The starting design is a nanobody (VHH) that sits against a largely helical surface, rich in arginine and lysine, on small ribosomal subunit protein bS20 from Pseudomonadota.

The target sequence is: MANSKQARHRARQSTVRNAHNSAQRSRLRTAIKSVRKAIEAGDKNAAMETLSRATGVIDSIADKKVVHKNTASRNKSRLAAAIKSMG

The starting binder, numbered sequentially and not by an antibody scheme, is: QVQLVESGGGLVQPGGSLRLSCAASGFTFSKYAMNWVRQPPGKGLEWVSDIDDDGGITTYADSVEGRFTIIRDNDKKMVYLQMTSLKTEDTAVYYCARGFDDTNPADFHKGLEVEGQGTQVTVSS

In silico complex, binder last:
């Protein structure tokens, strides 16, 4: 067995160099969470406005193929449904 | 110190299912997004899926979308990968990896960290 501790340390420094995609997935999560925060606050108009902005971010990230288009569609649908149910 | 222990791999036929587990310790598990990555034979690491800190947001690589489901249990400090409709192309060593705190820019520059030994998944007739 190779020196797995040293190999893991070197691997941590170099192994997954997908920093751009990780940053874009982080943007996606932030956009979705901003809509969820507005929904939790109970302000339907604010949630609708925030969803409009988040849709632009979600669509941009899906257009770059960072996430599958189905992931984008599913999240937009869930957020829209959650806002609709706010009464 | 961070420990990630993967398990649940094995030999399955194409079309079969497996559920991988990752036990986490040594950090505040509920603060971090978690990831599955895999290393096919003779290839580099390939990102598979991630899940945000509370489990509400999941994303998947194109090659596994619709077939794999990532799940987390923050009380048990576990991440799972439910795999279905397995293909020979899914053969790999699977690792879980801690994601980054989105508010810490230094973490974005380091990539995902693989800490465990991984668990072997072999899809073969």
């Amino acid at each position: 067995m190779a020196n797995s501790k040293q190999a893991r340390h070197r691997a941590r420094q170099s192994t997954v160099r997908n920093a751009h995609n990780s940053a874009q997935r982080s943007r996606l999560r932030t956009a979705i969470k901003s809509v969820r925060k507005a929904i939790e606050a109970g302000d339907k108009n604010a949630a609708m406005e925030t969803l409009s902005r988040a849709t632009g971010v979600i669509d941009s990230i899906a257009d770059k193929k960072v996430v599958h288009k189905n992931t984008a569609s599913r999240n937009k649908s869930r957020l829209a449904a959650a806002i609709k149910s706010m009464g | 110190q961070v420990q990630l222990v993967e398990s649940g791999g094995g030999l399955v036929q194409p079309g079969g299912s497996l559920r991988l587990s990752c036990a986490a310790s040594g950090f505040t598990f509920s603060k971090y997004a978690m990831n599955w990555v895999r290393q096919p034979p003779g290839k580099g690491l390939e990102w598979v899926s991630d899940i945000d800190d509370d489990g509400g947001i999941t994303t998947y690589a194109d090659s596994v979308e619709g077939r794999f489901t990532i799940i987390r249990d923050n009380d048990k400090k576990m991440v799972y990968l439910q795999m279905t409709s397995l293909k020979t192309e899914d053969t790999a060593v699977y690792y879980c990896a801690r994601g980054f705190d989105d508010t810490n820019p230094a973490d974005f520059h380091k990539g995902l960290e693989v800490e465990g030994q991984g668990t072997q998944v072999t899809v073969s007739s």

In and beside the binder's second loop, CDR2, Asp50, Asp52 and Asp53 form salt bridges with a patch made of target Arg25, Arg29 and Lys33. Asp102 reaches the same patch from the binder's third loop, CDR3. The framework contributes too, with binder Trp47 against target Arg25 and binder Leu45 against target Thr15 and Val16. All structures and binding effects here are computed, not measured, and may be mistaken.

The starting design is our first working design, against which variants are compared. We begin with glutamine in place of binder Asp102, which hydrogen-bonds to target Ser26 and forms a salt bridge with Arg29. The swap is computed to be unfavorable. No reliable pose emerges, but glutamine is longer and neutral, so the lost charge is a likely cause.

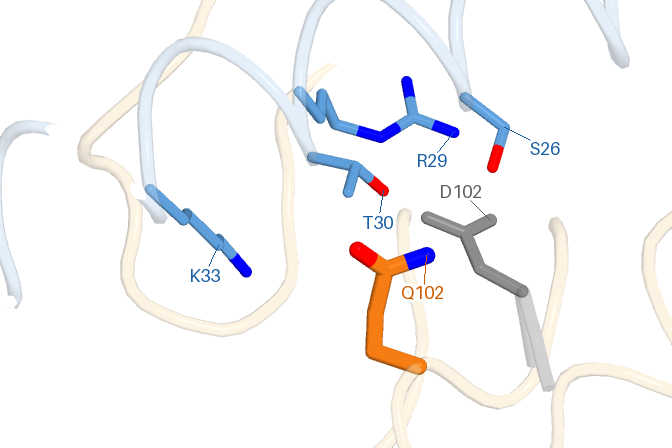
Glutamine in place of Asp102, overlaid on the earlier pose near target Ser26 and Arg29, with the old side chain gray, the new one orange and target residues blue. Only one of the repeated predictions is pictured each time, with dashes for its possible hydrogen bonds; the text follows the consensus of the predictions, so the two can differ.

Binder Ile57, in CDR2, rests against target Arg29, Ile32 and Lys33. With threonine in its place, the score is essentially unchanged. The binder shifts, and the smaller side chain keeps Arg29 and Ile32 while giving up Lys33, a contact that seems dispensable. Isoleucine stays.

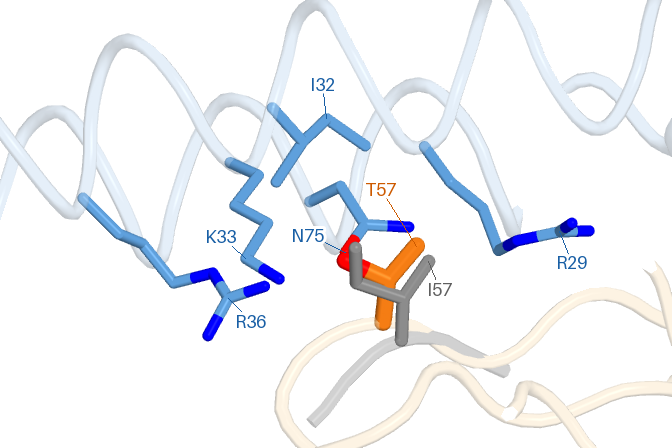
Threonine in place of Ile57, near target Arg29, Ile32 and Lys33.

Now take leucine in place of binder Asp50, which pairs with both Arg25 and Arg29 of the target. This is predicted to destabilize the complex. The pose is uncertain, though a hydrocarbon plainly cannot replace those salt bridges.

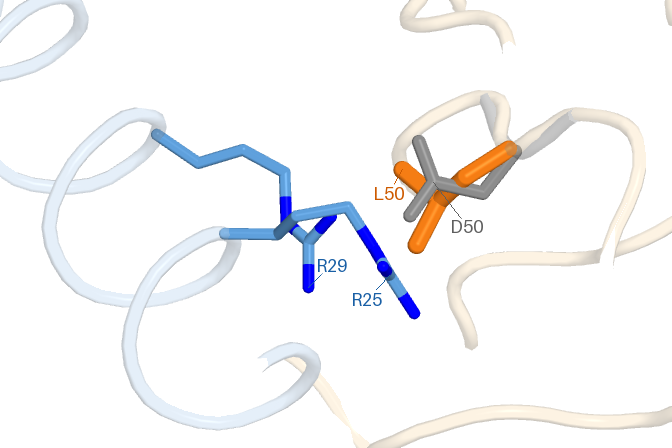
Leucine in place of Asp50, overlaid on the earlier pose beside target Arg25 and Arg29.

Just past CDR2, binder Thr59 touches target Arg25 and Val67. A variant with tryptophan here is inferior by the score. It cannot be placed with confidence; perhaps the indole ring needs more room than the site offers.

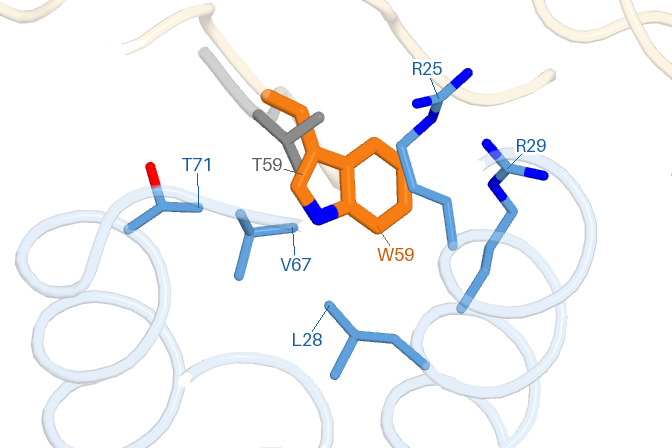
Tryptophan in place of Thr59, near target Arg25, Val67 and Thr71.

Asparagine in place of binder Asp102 keeps nearly the shape of the side chain that meets target Ser26 and Arg29. The change is computed to be unfavorable, and it yields no dependable pose. Since length is preserved this time, charge looks like the important property.

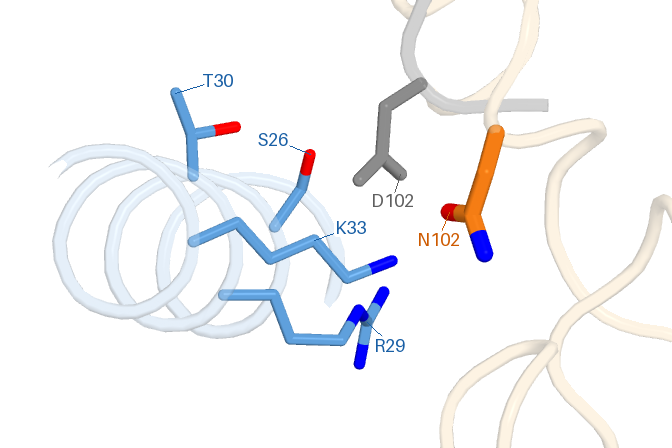
Asparagine in place of Asp102, overlaid on the earlier pose near target Ser26 and Arg29.

Tyrosine in place of the same Asp102 offers target Ser26 and Arg29 a ring and a hydroxyl. It is predicted to destabilize the complex, again with an unresolved pose. Three different neutral replacements agree, suggesting that this site prefers a carboxylate.

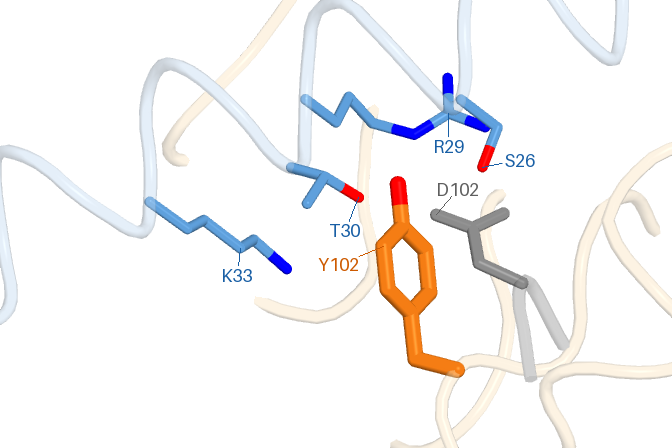
Tyrosine in place of Asp102, overlaid on the earlier pose near target Ser26 and Arg29.

Further along CDR3, binder Phe108 lies against target Ala23 and Ser26. Valine in its place is computed to be neutral and is not kept. It reaches both of the same residues, so the full ring appears unnecessary for this packing.

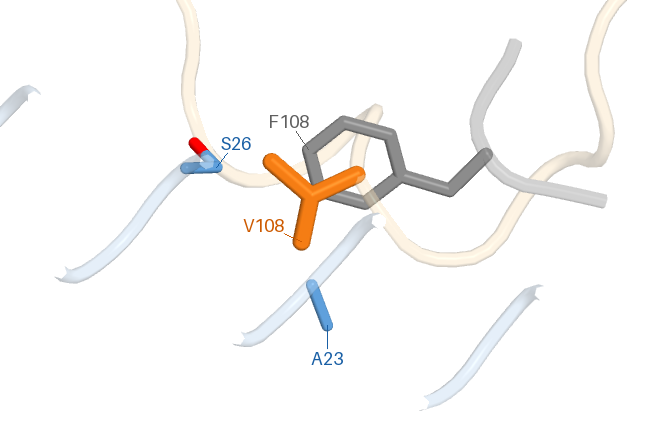
Valine in place of Phe108, beside target Ala23 and Ser26.

The next variant has phenylalanine in place of binder Ile57, the neighbor of target Arg29, Ile32 and Lys33. By the score it is inferior. With no trustworthy pose, we can only suspect that a rigid ring fits poorly where a smaller, branched side chain sits comfortably.

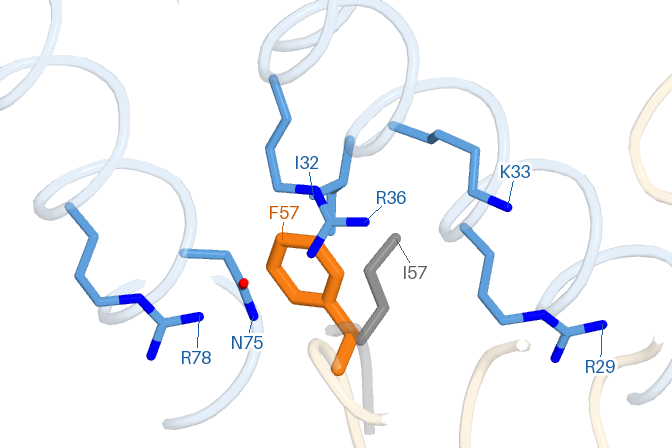
Phenylalanine in place of Ile57, near target Arg29, Ile32 and Lys33.

Binder Gly56, in CDR2, has a backbone hydrogen bond with target Arg36. Tryptophan in its place is predicted to stabilize the complex greatly, and this variant becomes the working design. The pose shifts, and Trp56 lies against target Ile32, Arg36, Arg78 and Leu79, with a backbone hydrogen bond to Arg78. The gain probably comes from burying nonpolar surface, including the arginines' hydrocarbon stems, that glycine cannot cover.

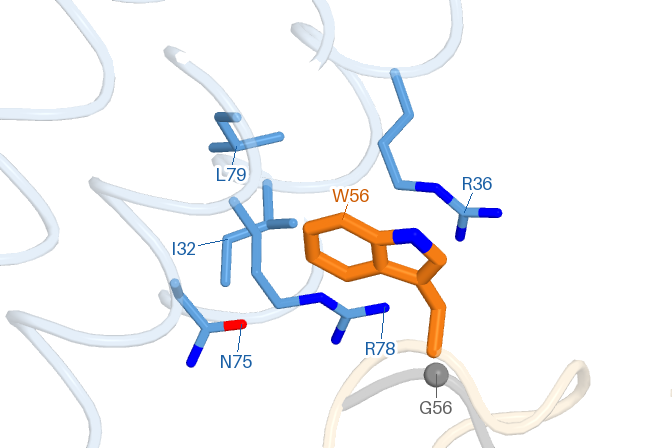
Tryptophan in place of Gly56, among target Ile32, Arg36, Arg78 and Leu79.

On that background, consider aspartate in place of Gly111, a CDR3 residue that only grazes target Thr15. Predicted stability hardly moves, so glycine remains. Asp111 forms a salt bridge with target Arg17, but packing on target Ala11 and Ala23 is lost elsewhere, and the effects may cancel.

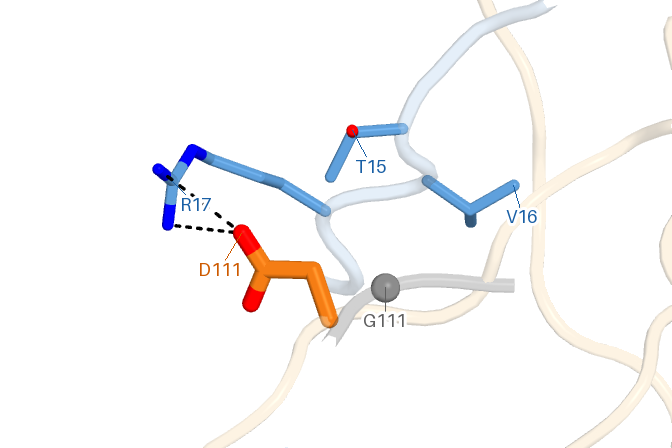
Aspartate in place of Gly111, near target Thr15, Val16 and Arg17.

In the working design, Phe100 of CDR3 contacts target Ser22 and Ser26. Proline in its place is computed to be favorable and is carried forward. Pro100 itself scarcely reaches the target, so its own contacts do not explain the gain. Binder Asp102 gains a hydrogen bond to target Ser26 and binder Phe108 meets target Arg27, although binder Glu65 loses its salt bridge with target Arg74. Proline's restricted backbone may hold the loop in a useful shape.

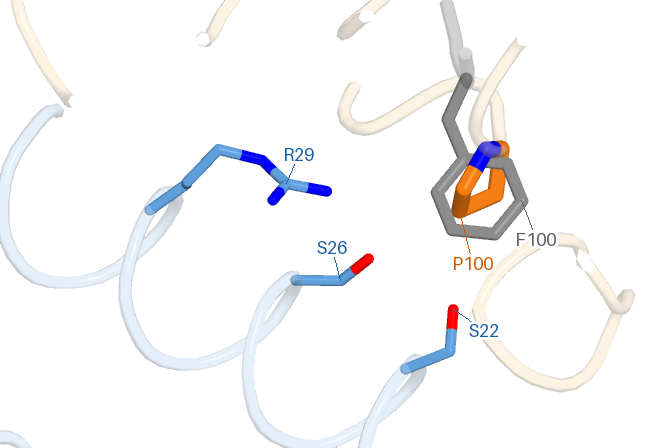
Proline in place of Phe100, near target Ser22, Ser26 and Arg29.

Binder Thr59 now sits against target Val67 and Thr71. Putting leucine there leaves the score about level, and the swap is set aside. Leucine keeps both contacts and adds target Arg25 and Leu28, so extra nonpolar contact at this site seems to be worth little.

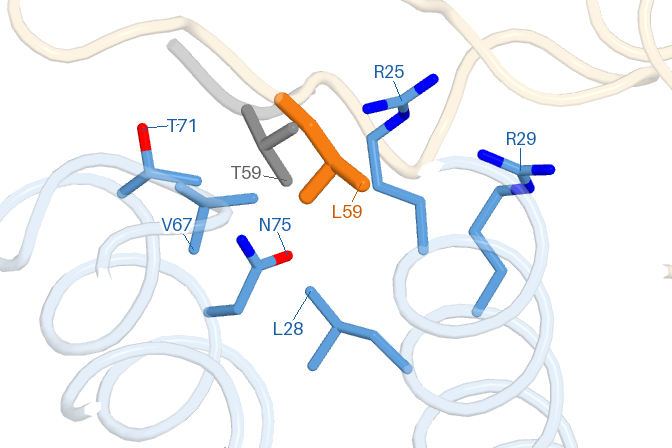
Leucine in place of Thr59, among target Arg25, Leu28, Val67 and Thr71.

Lysine in place of Asp53 reverses the charge of a CDR2 residue that pairs with target Lys33. This variant is far inferior by the score. The salt bridge disappears and the new lysine barely reaches Lys33, presumably because the two positive charges repel.

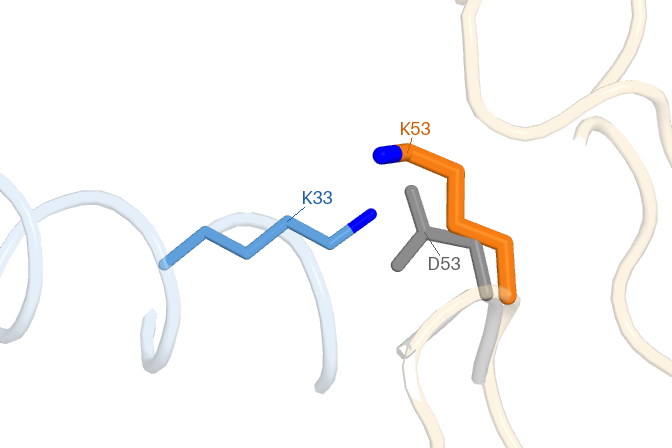
Lysine in place of Asp53, near target Lys33.

Return to binder Asp50, the partner of target Arg25 and Arg29, and put tyrosine in its place. The swap is computed to be strongly unfavorable. No convincing pose results, but tyrosine removes the charge, as leucine does, and its bulk may also crowd the arginines.

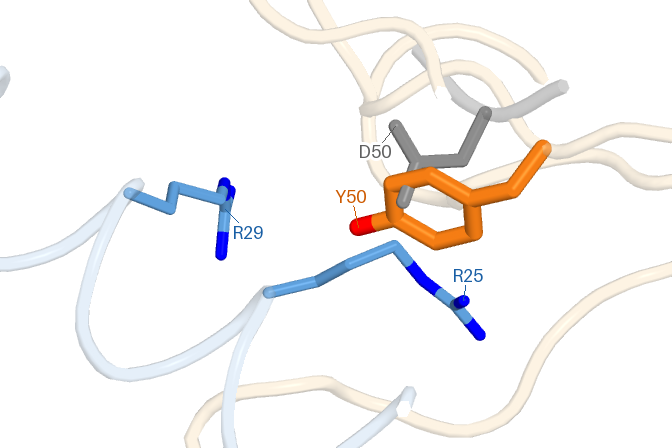
Tyrosine in place of Asp50, near target Arg25 and Arg29.

Next comes glutamine in place of binder Trp56, which covers target Ile32, Arg36, Arg78 and Leu79. It is predicted to destabilize the complex. Glutamine touches and hydrogen-bonds to Arg36 but loses the other three, supporting the idea that broad packing matters more here than a polar contact.

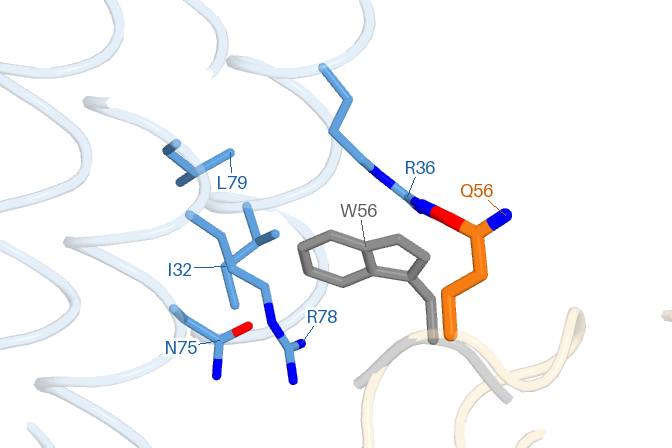
Glutamine in place of Trp56, near target Ile32, Arg36, Arg78 and Leu79.

Binder Asp52 lies against target Arg29 and Lys33, forming a salt bridge with the lysine. Arginine in its place is predicted to destabilize the complex severely. The pose is undetermined; most likely a long cation is unwelcome in an already positive patch.

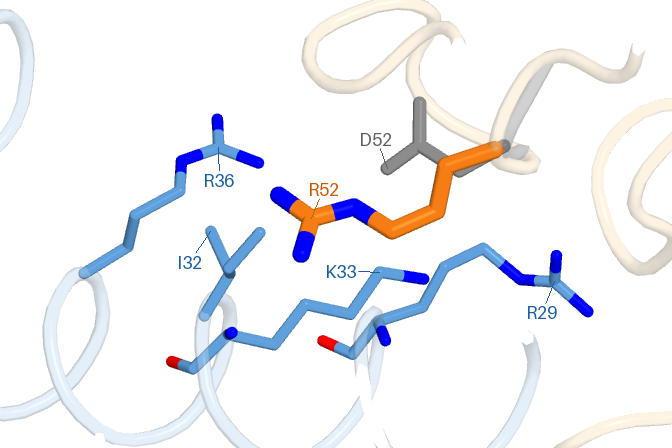
Arginine in place of Asp52, overlaid on the earlier pose near target Arg29, Lys33 and Arg36.

Another variant carries tyrosine in place of binder Ile57, which touches target Arg29, Ile32 and Lys33. The result is inferior by the score. The ring keeps Arg29 and Ile32 and reaches target Leu28 and Asn75, but binder Asp52 trades target Lys33 for Arg36, and binder Thr58 loses a backbone hydrogen bond with target Arg74. An aromatic ring here seems to disturb its neighbors.

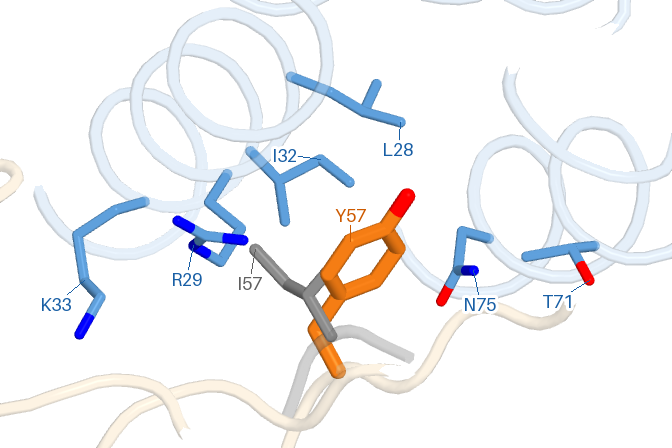
Tyrosine in place of Ile57, among target Leu28, Arg29, Ile32 and Asn75.

Aspartate in place of binder Thr59 puts a charge on the residue next to target Val67 and Thr71. This is computed to be favorable, and it joins the working design. Asp59 retains both contacts, forms a salt bridge with target Arg25, and hydrogen-bonds to target Thr71 and the backbone of His68. Set beside leucine and tryptophan, it suggests that this site rewards a compact group that satisfies its polar partners.

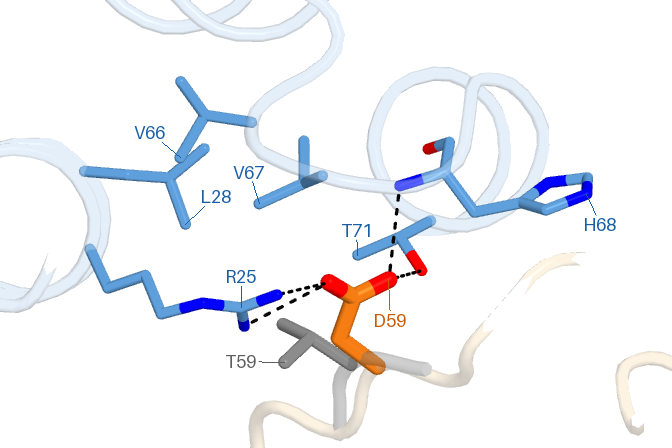
Aspartate in place of Thr59, among target Arg25, Val67, His68 and Thr71.

In CDR3, binder Lys110 has a backbone hydrogen bond with target Ser22. Glutamate in its place is predicted to destabilize the complex. Glu110 only brushes Ser22, and binder Phe108 loses its backbone hydrogen bonds with target Ser22 and Ala23, along with its packing on Ser26. The loop probably settles differently, so added acid need not help even against a basic target.

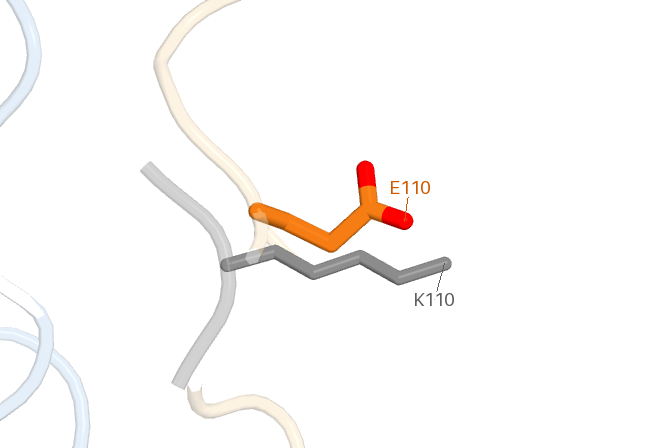
Glutamate in place of Lys110, with no target residue close enough to be drawn.

The best design overall therefore has tryptophan in place of Gly56, aspartate in place of Thr59 and proline in place of Phe100. It is far superior to the start by the score, and its interface is predicted with confidence.

Its sequence is: QVQLVESGGGLVQPGGSLRLSCAASGFTFSKYAMNWVRQPPGKGLEWVSDIDDDGWITDYADSVEGRFTIIRDNDKKMVYLQMTSLKTEDTAVYYCARGPDDTNPADFHKGLEVEGQGTQVTVSS

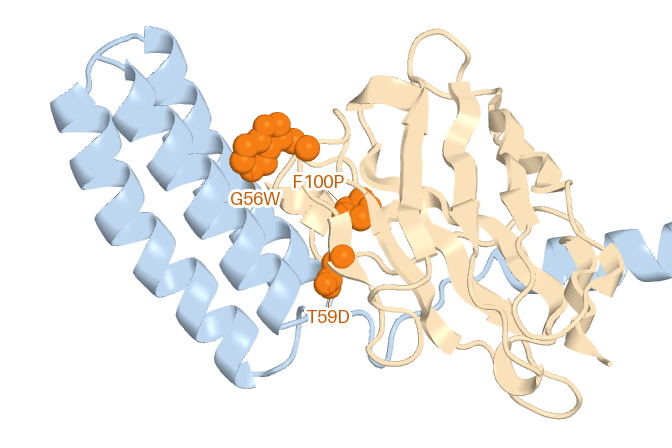
The whole final complex, with the target pale blue, the binder pale orange and the side chains that differ from the start as orange spheres.

Against this target, the predictions favor acidic side chains placed directly opposite basic ones. Binder Asp50, Asp52, Asp53, Asp59 and Asp102 together engage target Arg25, Arg29 and Lys33. They also favor a large aromatic at binder position 56, where tryptophan covers target Ile32, Arg36, Arg78 and Leu79 and gives the largest computed gain. Binder position 57 suits a modest, branched side chain, position 100 benefits from proline, and position 108 accepts either phenylalanine or valine.

The same predictions argue most strongly against positive charge at binder positions 52 and 53 and against tyrosine at 50. They also disfavor neutral replacements at 50 and 102, aromatic bulk at 57 and 59, and glutamate at 110, where the nearby CDR3 backbone is best left bonded to target Ser22 and Ala23.